Substitutions in an antibody Fv modelled against an Mth938-like domain-containing protein

The target is an Mth938-like domain-containing protein from unclassified Gammaproteobacteria, and the sequence used may represent a single domain of it. The binding site is a largely helical surface, rich in charged and polar side chains and bordered by loops. All structures and effects described here come from computation, and none is an experimental measurement.

Target sequence: MELTLQSIKSALFIKNYEDHSLYIGDKIYSGNILITNVVEKWNYNDKDSLDISHFKGVVSYEPEIIIYGTGMNLNIPESNIIYDIQKQGIGFEFMITESACKTFNLLVSENRKVAAVLVL

Starting Fv: VH: EVKLHQSGAELVNPGASVKISCKAPGYTFRNGAVEWVKQRPGHGLEWIGEIFQANGQTNYNEKFKDKATFTADTSSNTAYMQLSSLTSDDSAVYYCAKIYDKYWGQGTTVTVSS VL: DIELTQSPSSMYASLGERVTITCKASQDIKENLNWFQQKPGKSPKTLIYHADLLRDGVPSRFSGSGSGQDYSLIISSLEFEDMGIYYCLQHKSISGTFGGGTKLELK

Structure prediction before any mutation:
């Protein structure tokens, strides 16, 4: 049923992002998050070096594309991370988190299999 | 379930060239890398290199950069490896793989006659 | 290049036994490690990727662990079909490196 598909998409829809908090469904998230078909804590401290191990949760989901939200300021990930993800056939884009939220919502609305890792 | 299909065995003279094909399902083929692996009898596995089929970008193991050449044809969902200036050390089974997608080819045996 | 040292090079084990195979890297490879099984006359089969992620269709008795330079493949209860040669592969560098292999045989 089409209503059922819209309900699934709306369960992952990012309603708002403000004051380091993310509003999805009826829940508010603080701290870095990972979104696949569920929303969970992303085990990455943005004071540490980012590496491929931090992407295991989104890689194992086998999305078409991973959206990395880098927080309030753009942070360019090391090229080996982008390379490792892309060689697995997964798209990878990075941007500030505000833009990542909008991009994630758009891709979900287009029925794309998308995952996100967001620094809040 | 879905496997990569490689071209058949080759028996060739020293100094010749051989071209091995590797065909994948179309949707799986477009993104990511096809990787090539060598296995000589009684030896382990050696990574030769890779090609990103969507844009033709290649990376080679330094040991093989003057031996192997990768190409891809996205319209036929086929990757190729050409081996040149063959010697007896090139006699081996060669595999193509999309390692992270669990797809490995069945292997192509190349035998360089003495 | 990053060197991988597999241990043991060969081993014997009994059905039902817990088997551990190790792969040691010459430098920190940030869990960029894959495990493969190769049965005689067959192409390799991917078991584990990213050190501990189990590939679809691989029996749950297989698992991977490790970080930094030290990695392990574990078979919780050995079955007859698990005989073969096991290889690790790192891709921390673009030029991947295989370990030397571990031949697993039944007693």
């Amino acid at each position: 049923m089409e209503l059922t598909l819209q309900s699934i998409k709306s369960a992952l829809f990012i309603k708002n992002y403000e004051d380091h908090s993310l509003y999805i469904g009826d829940k508010i998230y603080s701290g870095n998050i990972l979104i696949t078909n569920v929303v969970e804590k992303w085990n990455y401290n943005d004071k540490d070096s980012l590496d491929i191990s931090h992407f295991k949760g989104v890689v194992s989901y086998e999305p078409e594309i991973i959206i990395y939200g880098t927080g309030m300021n753009l942070n360019i990930p090391e090229s080996n991370i982008i390379y490792d993800i892309q060689k697995q056939g997964i798209g990878f884009e990075f941007m500030i988190t505000e833009s990542a939220c909008k991009t994630f919502n758009l891709l979900v609305s287009e029925n794309r299999k998308v995952a996100a890792v967001l620094v809040l | 379930e879905v496997k990569l299909h490689q071209s058949g065995a080759e028996l060739v003279n020293p100094g010749a060239s051989v071209k091995i094909s590797c065909k994948a399902p179309g949707y799986t083929f477009r993104n990511g890398a096809v990787e090539w692996v060598k296995q000589r009898p009684g030896h382990g596995l050696e990574w030769i290199g890779e090609i990103f089929q969507a844009n033709g970008q290649t990376n080679y193991n330094e040991k093989f950069k003057d031996k192997a050449t990768f190409t891809a044809d996205t319209s036929s969902n086929t990757a190729y490896m050409q081996l040149s200036s063959l010697t007896s050390d090139d006699s081996a089974v060669y595999y193509c793989a999309k390692i992270y997608d669990k797809y490995w080819g069945q292997g192509t045996t190349v035998t360089v006659s003495s | 290049d990053i060197e991988l040292t597999q241990s043991p090079s060969s081993m014997y084990a009994s059905l039902g036994e817990r088997v551990t195979i190790t792969c040691k890297a010459s430098q920190d490879i940030k869990e960029n490690l894959n495990w493969f099984q190769q049965k005689p006359g067959k192409s390799p089969k991917t078991l584990i990727y990213h050190a501990d992620l189990l590939r679809d269709g691989v029996p749950s008795r297989f698992s991977g662990s490790g970080s930094g330079q030290d990695y392990s493949l574990i078979i919780s209860s050995l079955e007859f079909e698990d005989m073969g040669i096991y290889y690790c592969l790192q891709h921390k560098s673009i030029s991947g490196t295989f370990g030397g292999g571990t031949k697993l045989e039944l007693k």

Residues are numbered sequentially along each chain, without a standard antibody scheme. In the starting model, the heavy chain gathers around target Tyr83, Lys87, Gln88 and Gly89, while the light chain mainly meets target Lys56, Ser60 and Glu62. Each candidate is compared with the parent sequence, meaning the best design up to that point.

(1) Heavy-chain N31Y, in CDR-H1, is expected to reduce affinity. Asn31 rests against Gly89 in a target loop, and with tyrosine in its place the complex cannot be modelled reliably. Glycine offers little besides backbone, so a rigid aromatic ring may be difficult to seat against it. The parent sequence is kept.

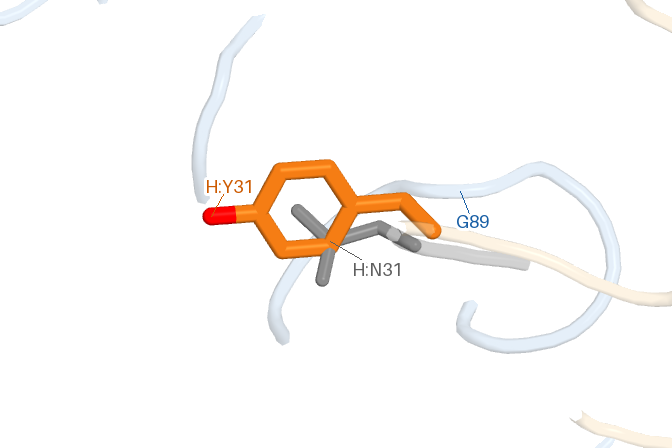
Heavy-chain N31Y beside target Gly89, with the old side chain in gray, the new one in orange and the target in blue. Dashes in these pictures mark polar contacts in a single prediction; the text follows the consensus of the predictions, so the two can differ.

(2) With light-chain R55N, in CDR-L2, predicted binding is much weaker. Arg55 forms a salt bridge with target Glu62, whereas the candidate has no well-defined binding mode. Asparagine is shorter and neutral, and it probably leaves the repulsion between target Glu62 and neighboring light-chain Asp56 uncompensated in this parent. The substitution is dropped.

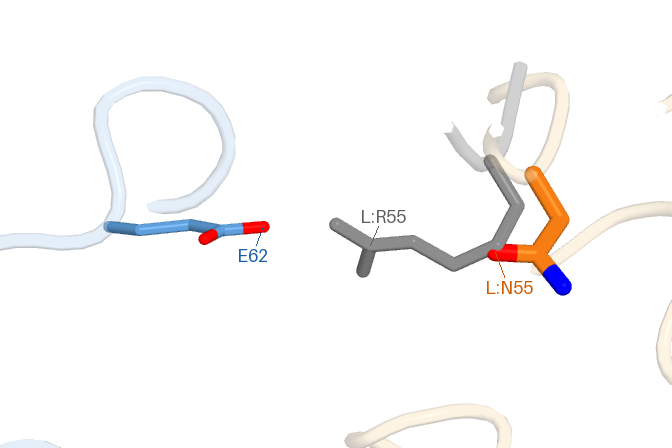
Light-chain R55N and target Glu62.

(3) Heavy-chain G32Y combined with light-chain L53Y/I94V ranks far lower. In the parent, heavy-chain Gly32 (CDR-H1) skims target Gln86 through Gly89. Light-chain Leu53 (CDR-L2) lies against target Lys56 and Ser60, and Ile94 (CDR-L3) against target Tyr83. The candidate's placement is uncertain. Two added rings could crowd the interface, but the effects cannot be separated, and none of the substitutions is retained.

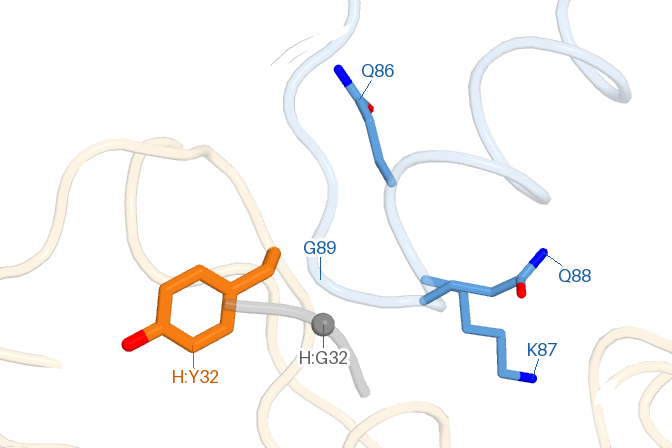
Heavy-chain G32Y with target Gln86, Lys87, Gln88 and Gly89.

(4) Predicted affinity falls sharply with light-chain H50Q, in CDR-L2. His50 sits against target Lys56, makes a backbone hydrogen bond with it, and also hydrogen-bonds to target Gln88. No dependable complex emerges with glutamine. Since glutamine can also form hydrogen bonds, the flat, compact shape of the histidine ring may be what matters. His50 stays.

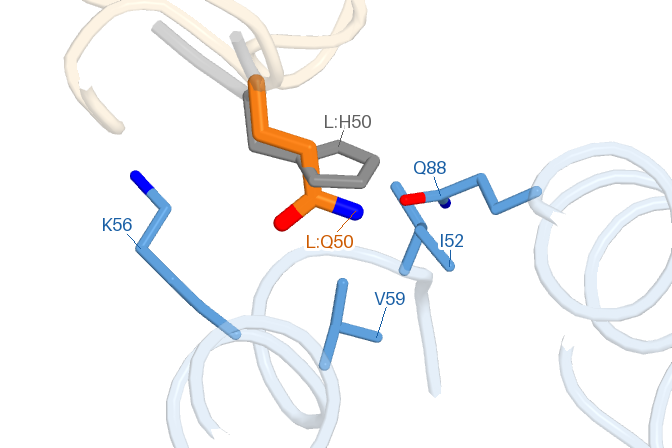
Light-chain H50Q among target Ile52, Lys56, Val59 and Gln88.

(5) Light-chain H91N, in CDR-L3, is predicted to diminish binding greatly. His91 only grazes target Asp84 and Lys87, yet the asparagine candidate cannot be docked with confidence. Such light contact does not account for the loss, and the ring may instead support the surrounding antibody loops. The parent is unchanged.

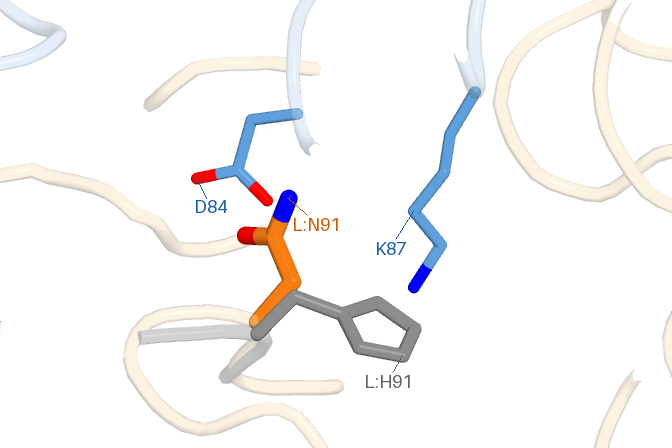
Light-chain H91N near target Asp84 and Lys87.

(6) For heavy-chain N59F with light-chain D52Y/R55G, predicted binding is far weaker. Heavy-chain Asn59 (CDR-H2) lies at the fringe of target Tyr83, while in CDR-L2, light-chain Asp52 and Arg55 form salt bridges with target Lys56 and Glu62, respectively. The candidate lacks both charges and finds no convincing orientation. Lost charge pairing is a plausible cause, although the phenylalanine may contribute. The set is discarded.

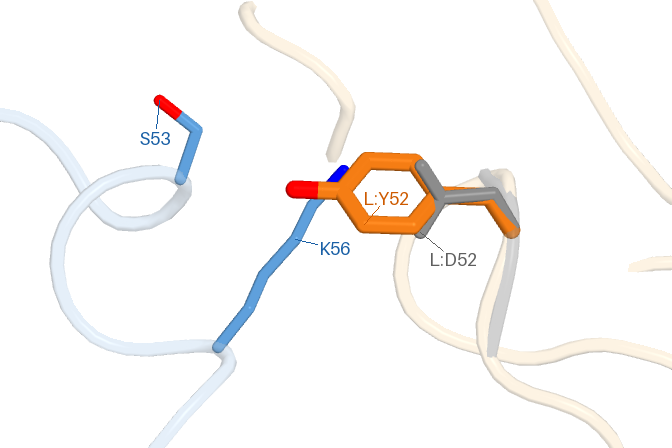
Light-chain D52Y with target Ser53 and Lys56, the candidate overlaid on the parent's pose.

(7) Heavy-chain N31F/F52Y/Y100F is expected to reduce affinity substantially. In the parent, Asn31 meets target Gly89, Phe52 (CDR-H2) covers target Tyr83 and Lys87, and Tyr100 (CDR-H3) leans on target Lys87 and Gln88. The new interface is too uncertain to describe. An aromatic ring at position 31 recalls candidate 1, but the hydroxyl added at 52 or removed at 100 could also be responsible. The starting sequence remains the parent.

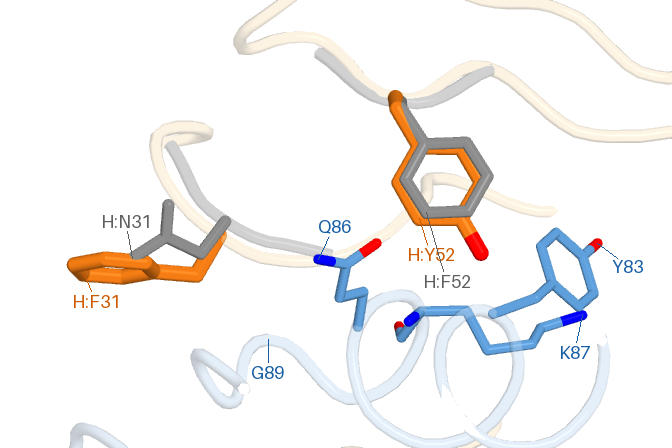
Heavy-chain F52Y and N31F with target Tyr83, Gln86, Lys87 and Gly89, the candidate superimposed on the parent's pose.

(8) Heavy-chain I99N, in CDR-H3, is expected to enhance affinity. Ile99 has no consistent contact with the target, whereas Asn99 settles against target Gln88. Elsewhere in the heavy chain, Glu35 gains packing against target Lys87, and Lys102 forms a salt bridge with target Glu62. A small amide probably suits the polar end of this helix better than a branched hydrocarbon does, letting CDR-H3 sit more closely. This candidate becomes the parent sequence.

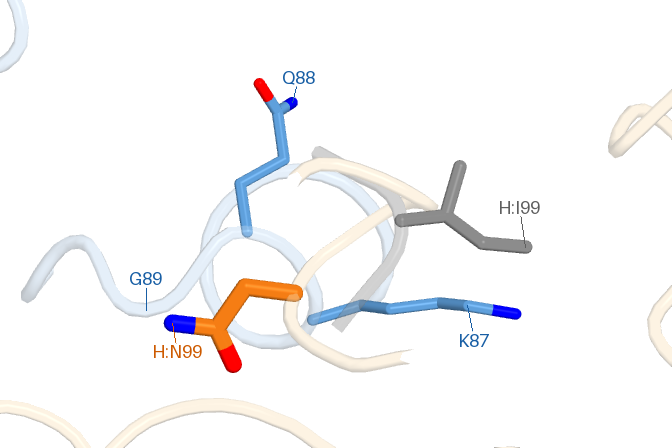
Heavy-chain I99N with target Lys87, Gln88 and Gly89, the previous binder overlaid on the new pose.

(9) Predicted affinity rises with light-chain N32V, in CDR-L1. Both asparagine and valine only brush target Ile52 and Asp84, and light-chain His50 loses its hydrogen bond to target Gln88. These contacts do not explain the gain, although a small nonpolar side chain may be a better neighbor for the target isoleucine. N32V is carried forward with heavy-chain I99N.

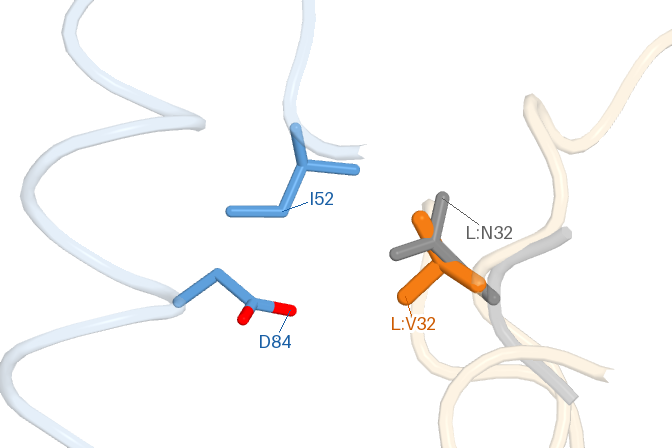
Light-chain N32V near target Ile52 and Asp84.

(10) Heavy-chain E50R together with light-chain Y49R/D56S is predicted to diminish binding severely. Heavy-chain Glu50 (CDR-H2) packs against and hydrogen-bonds to target Tyr83, and pairs with the charge of target Lys87. Light-chain Tyr49, a framework residue, lightly touches target Val59, Ser60, Glu62 and Gln88, while Asp56 lies close to the like-charged target Glu62. The candidate yields no trustworthy model. Placing arginine opposite Lys87 could outweigh any relief from removing Asp56, though neither change is tested alone. The parent stands.

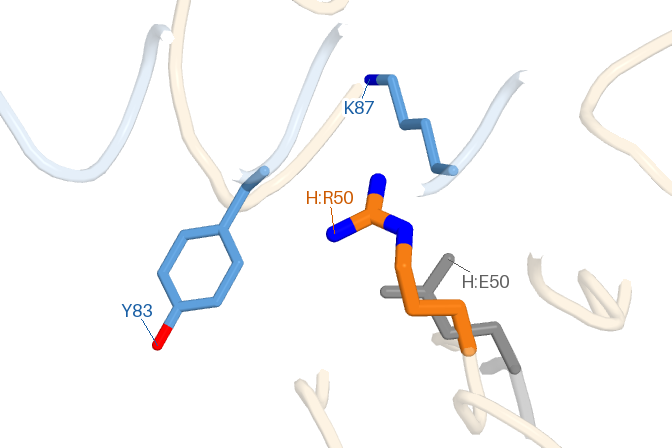
Heavy-chain E50R with target Tyr83 and Lys87.

(11) The candidate carrying heavy-chain N31S and light-chain D52E/R55F ranks lower. Heavy-chain Ser31 stays against target Gly89 and adds a hydrogen bond to its backbone. Light-chain Glu52 preserves the salt bridge with target Lys56 and adds packing. Light-chain Arg55, by now only marginally in contact with target Glu62, gives way to a phenylalanine with no persistent contact. The added contacts leave the decline unexplained, though the loss of positive charge near Glu62 may play a part. None of the three is adopted.

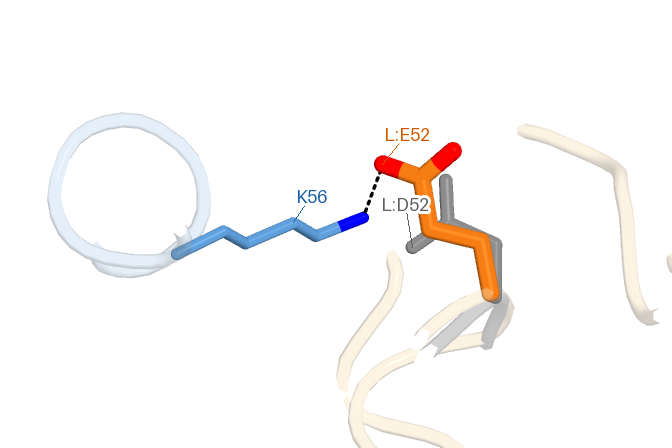
Light-chain D52E and target Lys56.

(12) Predicted affinity drops steeply with heavy-chain G32D and light-chain K30E/L53E. In the parent, heavy-chain Gly32 passes close to target Gln86, Lys87 and Gly89. Light-chain Lys30 (CDR-L1) grazes target Asp51 and Ile52, and Leu53 rests on target Lys56 and Ser60. The candidate's binding geometry is unresolved. Repulsion from target Asp51, crowding at heavy-chain position 32 and loss of leucine packing are all possible causes. The parent is retained.

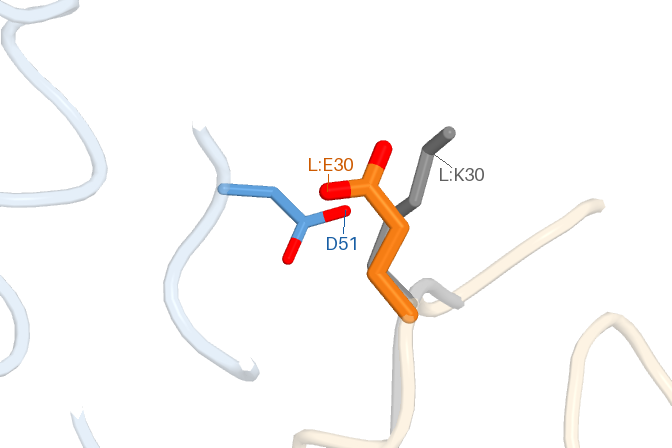
Light-chain K30E and target Asp51, with the candidate placed on the parent's pose.

(13) Light-chain K92L, in CDR-L3, leaves predicted binding essentially unchanged. Lys92 has no stable target contact, and leucine just reaches target Asn80, while neighboring light-chain His91 gains packing against target Lys87. Position 92 appears too peripheral for this exchange to matter, and the lysine is kept.

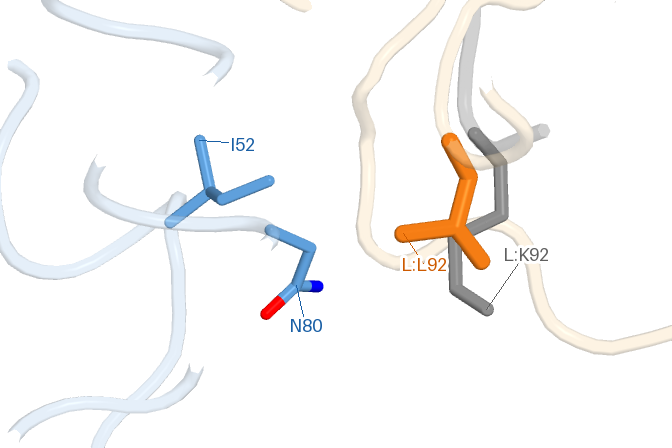
Light-chain K92L with target Ile52 and Asn80.

(14) With heavy-chain N31K/Y100N and light-chain I94P, predicted binding is stronger. Heavy-chain Lys31 maintains the contact with target Gly89. In the parent, heavy-chain Tyr100 hydrogen-bonds to target Asp84 and packs against Asp84, Lys87 and Gln88, whereas Asn100 keeps only the Gln88 packing. Light-chain Pro94 makes less contact with target Tyr83 than isoleucine does, and His91 exchanges a hydrogen bond to target Lys87 for packing. The gain is not evident from these mostly reduced contacts. Proline may stiffen CDR-L3, or asparagine may relieve crowding, but no substitution can be credited individually. All three enter the parent sequence.

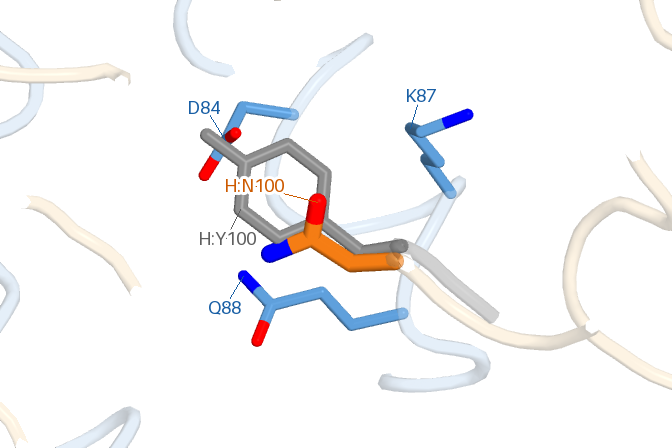
Heavy-chain Y100N with target Asp84, Lys87 and Gln88.

(15) Light-chain S93G, in CDR-L3, ranks about level with the parent. Neither serine nor glycine makes lasting contact with the target, which may be why removing the side chain has little effect. Ser93 is retained.

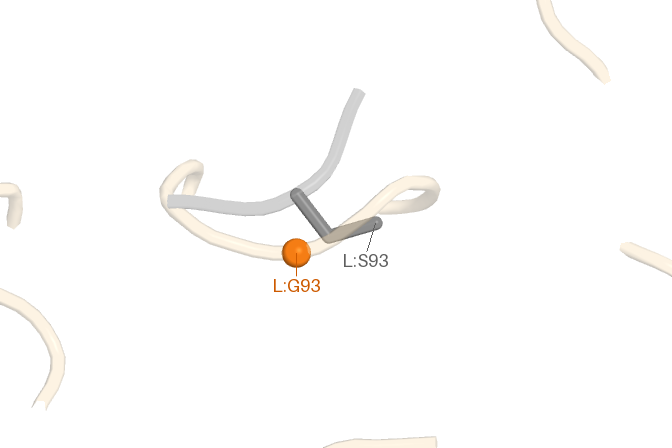
Light-chain S93G, with no target residue close enough to be drawn.

Candidate 14 is the best design overall, carrying heavy-chain N31K/I99N/Y100N and light-chain N32V/I94P. It ranks far higher than the starting Fv, and its interface is predicted with confidence.

Final Fv: VH: EVKLHQSGAELVNPGASVKISCKAPGYTFRKGAVEWVKQRPGHGLEWIGEIFQANGQTNYNEKFKDKATFTADTSSNTAYMQLSSLTSDDSAVYYCAKNNDKYWGQGTTVTVSS VL: DIELTQSPSSMYASLGERVTITCKASQDIKEVLNWFQQKPGKSPKTLIYHADLLRDGVPSRFSGSGSGQDYSLIISSLEFEDMGIYYCLQHKSPSGTFGGGTKLELK

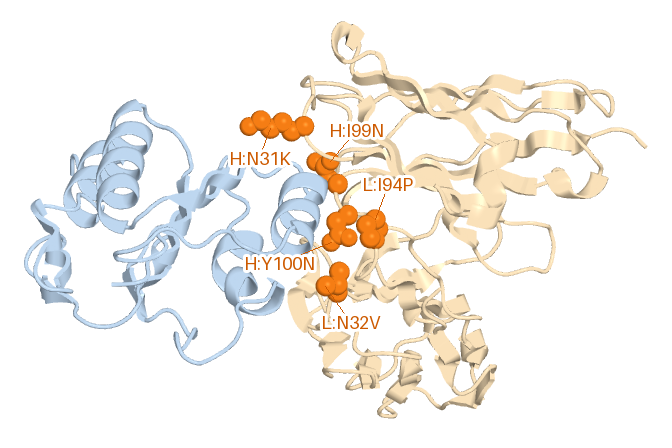
The final complex, with the target in pale blue, the binder in pale orange and side chains that differ from the start as orange spheres.

The predictions favor a binder organized around two target lysines. Target Lys87 is met by acidic heavy-chain Glu35 and Glu50, by the backbone of heavy-chain Ala33, and by the rings of heavy-chain Phe52 and light-chain His91. Heavy-chain Glu50 and Phe52 also engage target Tyr83. Target Lys56 takes acidic partners at light-chain positions 31 and 52, with nonpolar packing from Leu53. Histidine is preferred to glutamine at light-chain position 50, where it ends up hydrogen-bonded to target Asp84 and, through a backbone interaction, to Lys56.

Around this core, the models favor a small amide at heavy-chain position 99, which in the final complex hydrogen-bonds to the backbone of target Gln88, and they accommodate another at position 100. They also favor a small hydrophobic residue at light-chain position 32, finally packed against target Ile52, and positive charge near target Glu62, supplied by heavy-chain Lys102. The predictions argue against aromatic rings at heavy-chain position 31 and against replacing light-chain His91 with asparagine or Arg55 with neutral residues. On the weaker evidence of combined substitutions, they also disfavor replacing heavy-chain Gly32 or removing the acidic partners of either target lysine.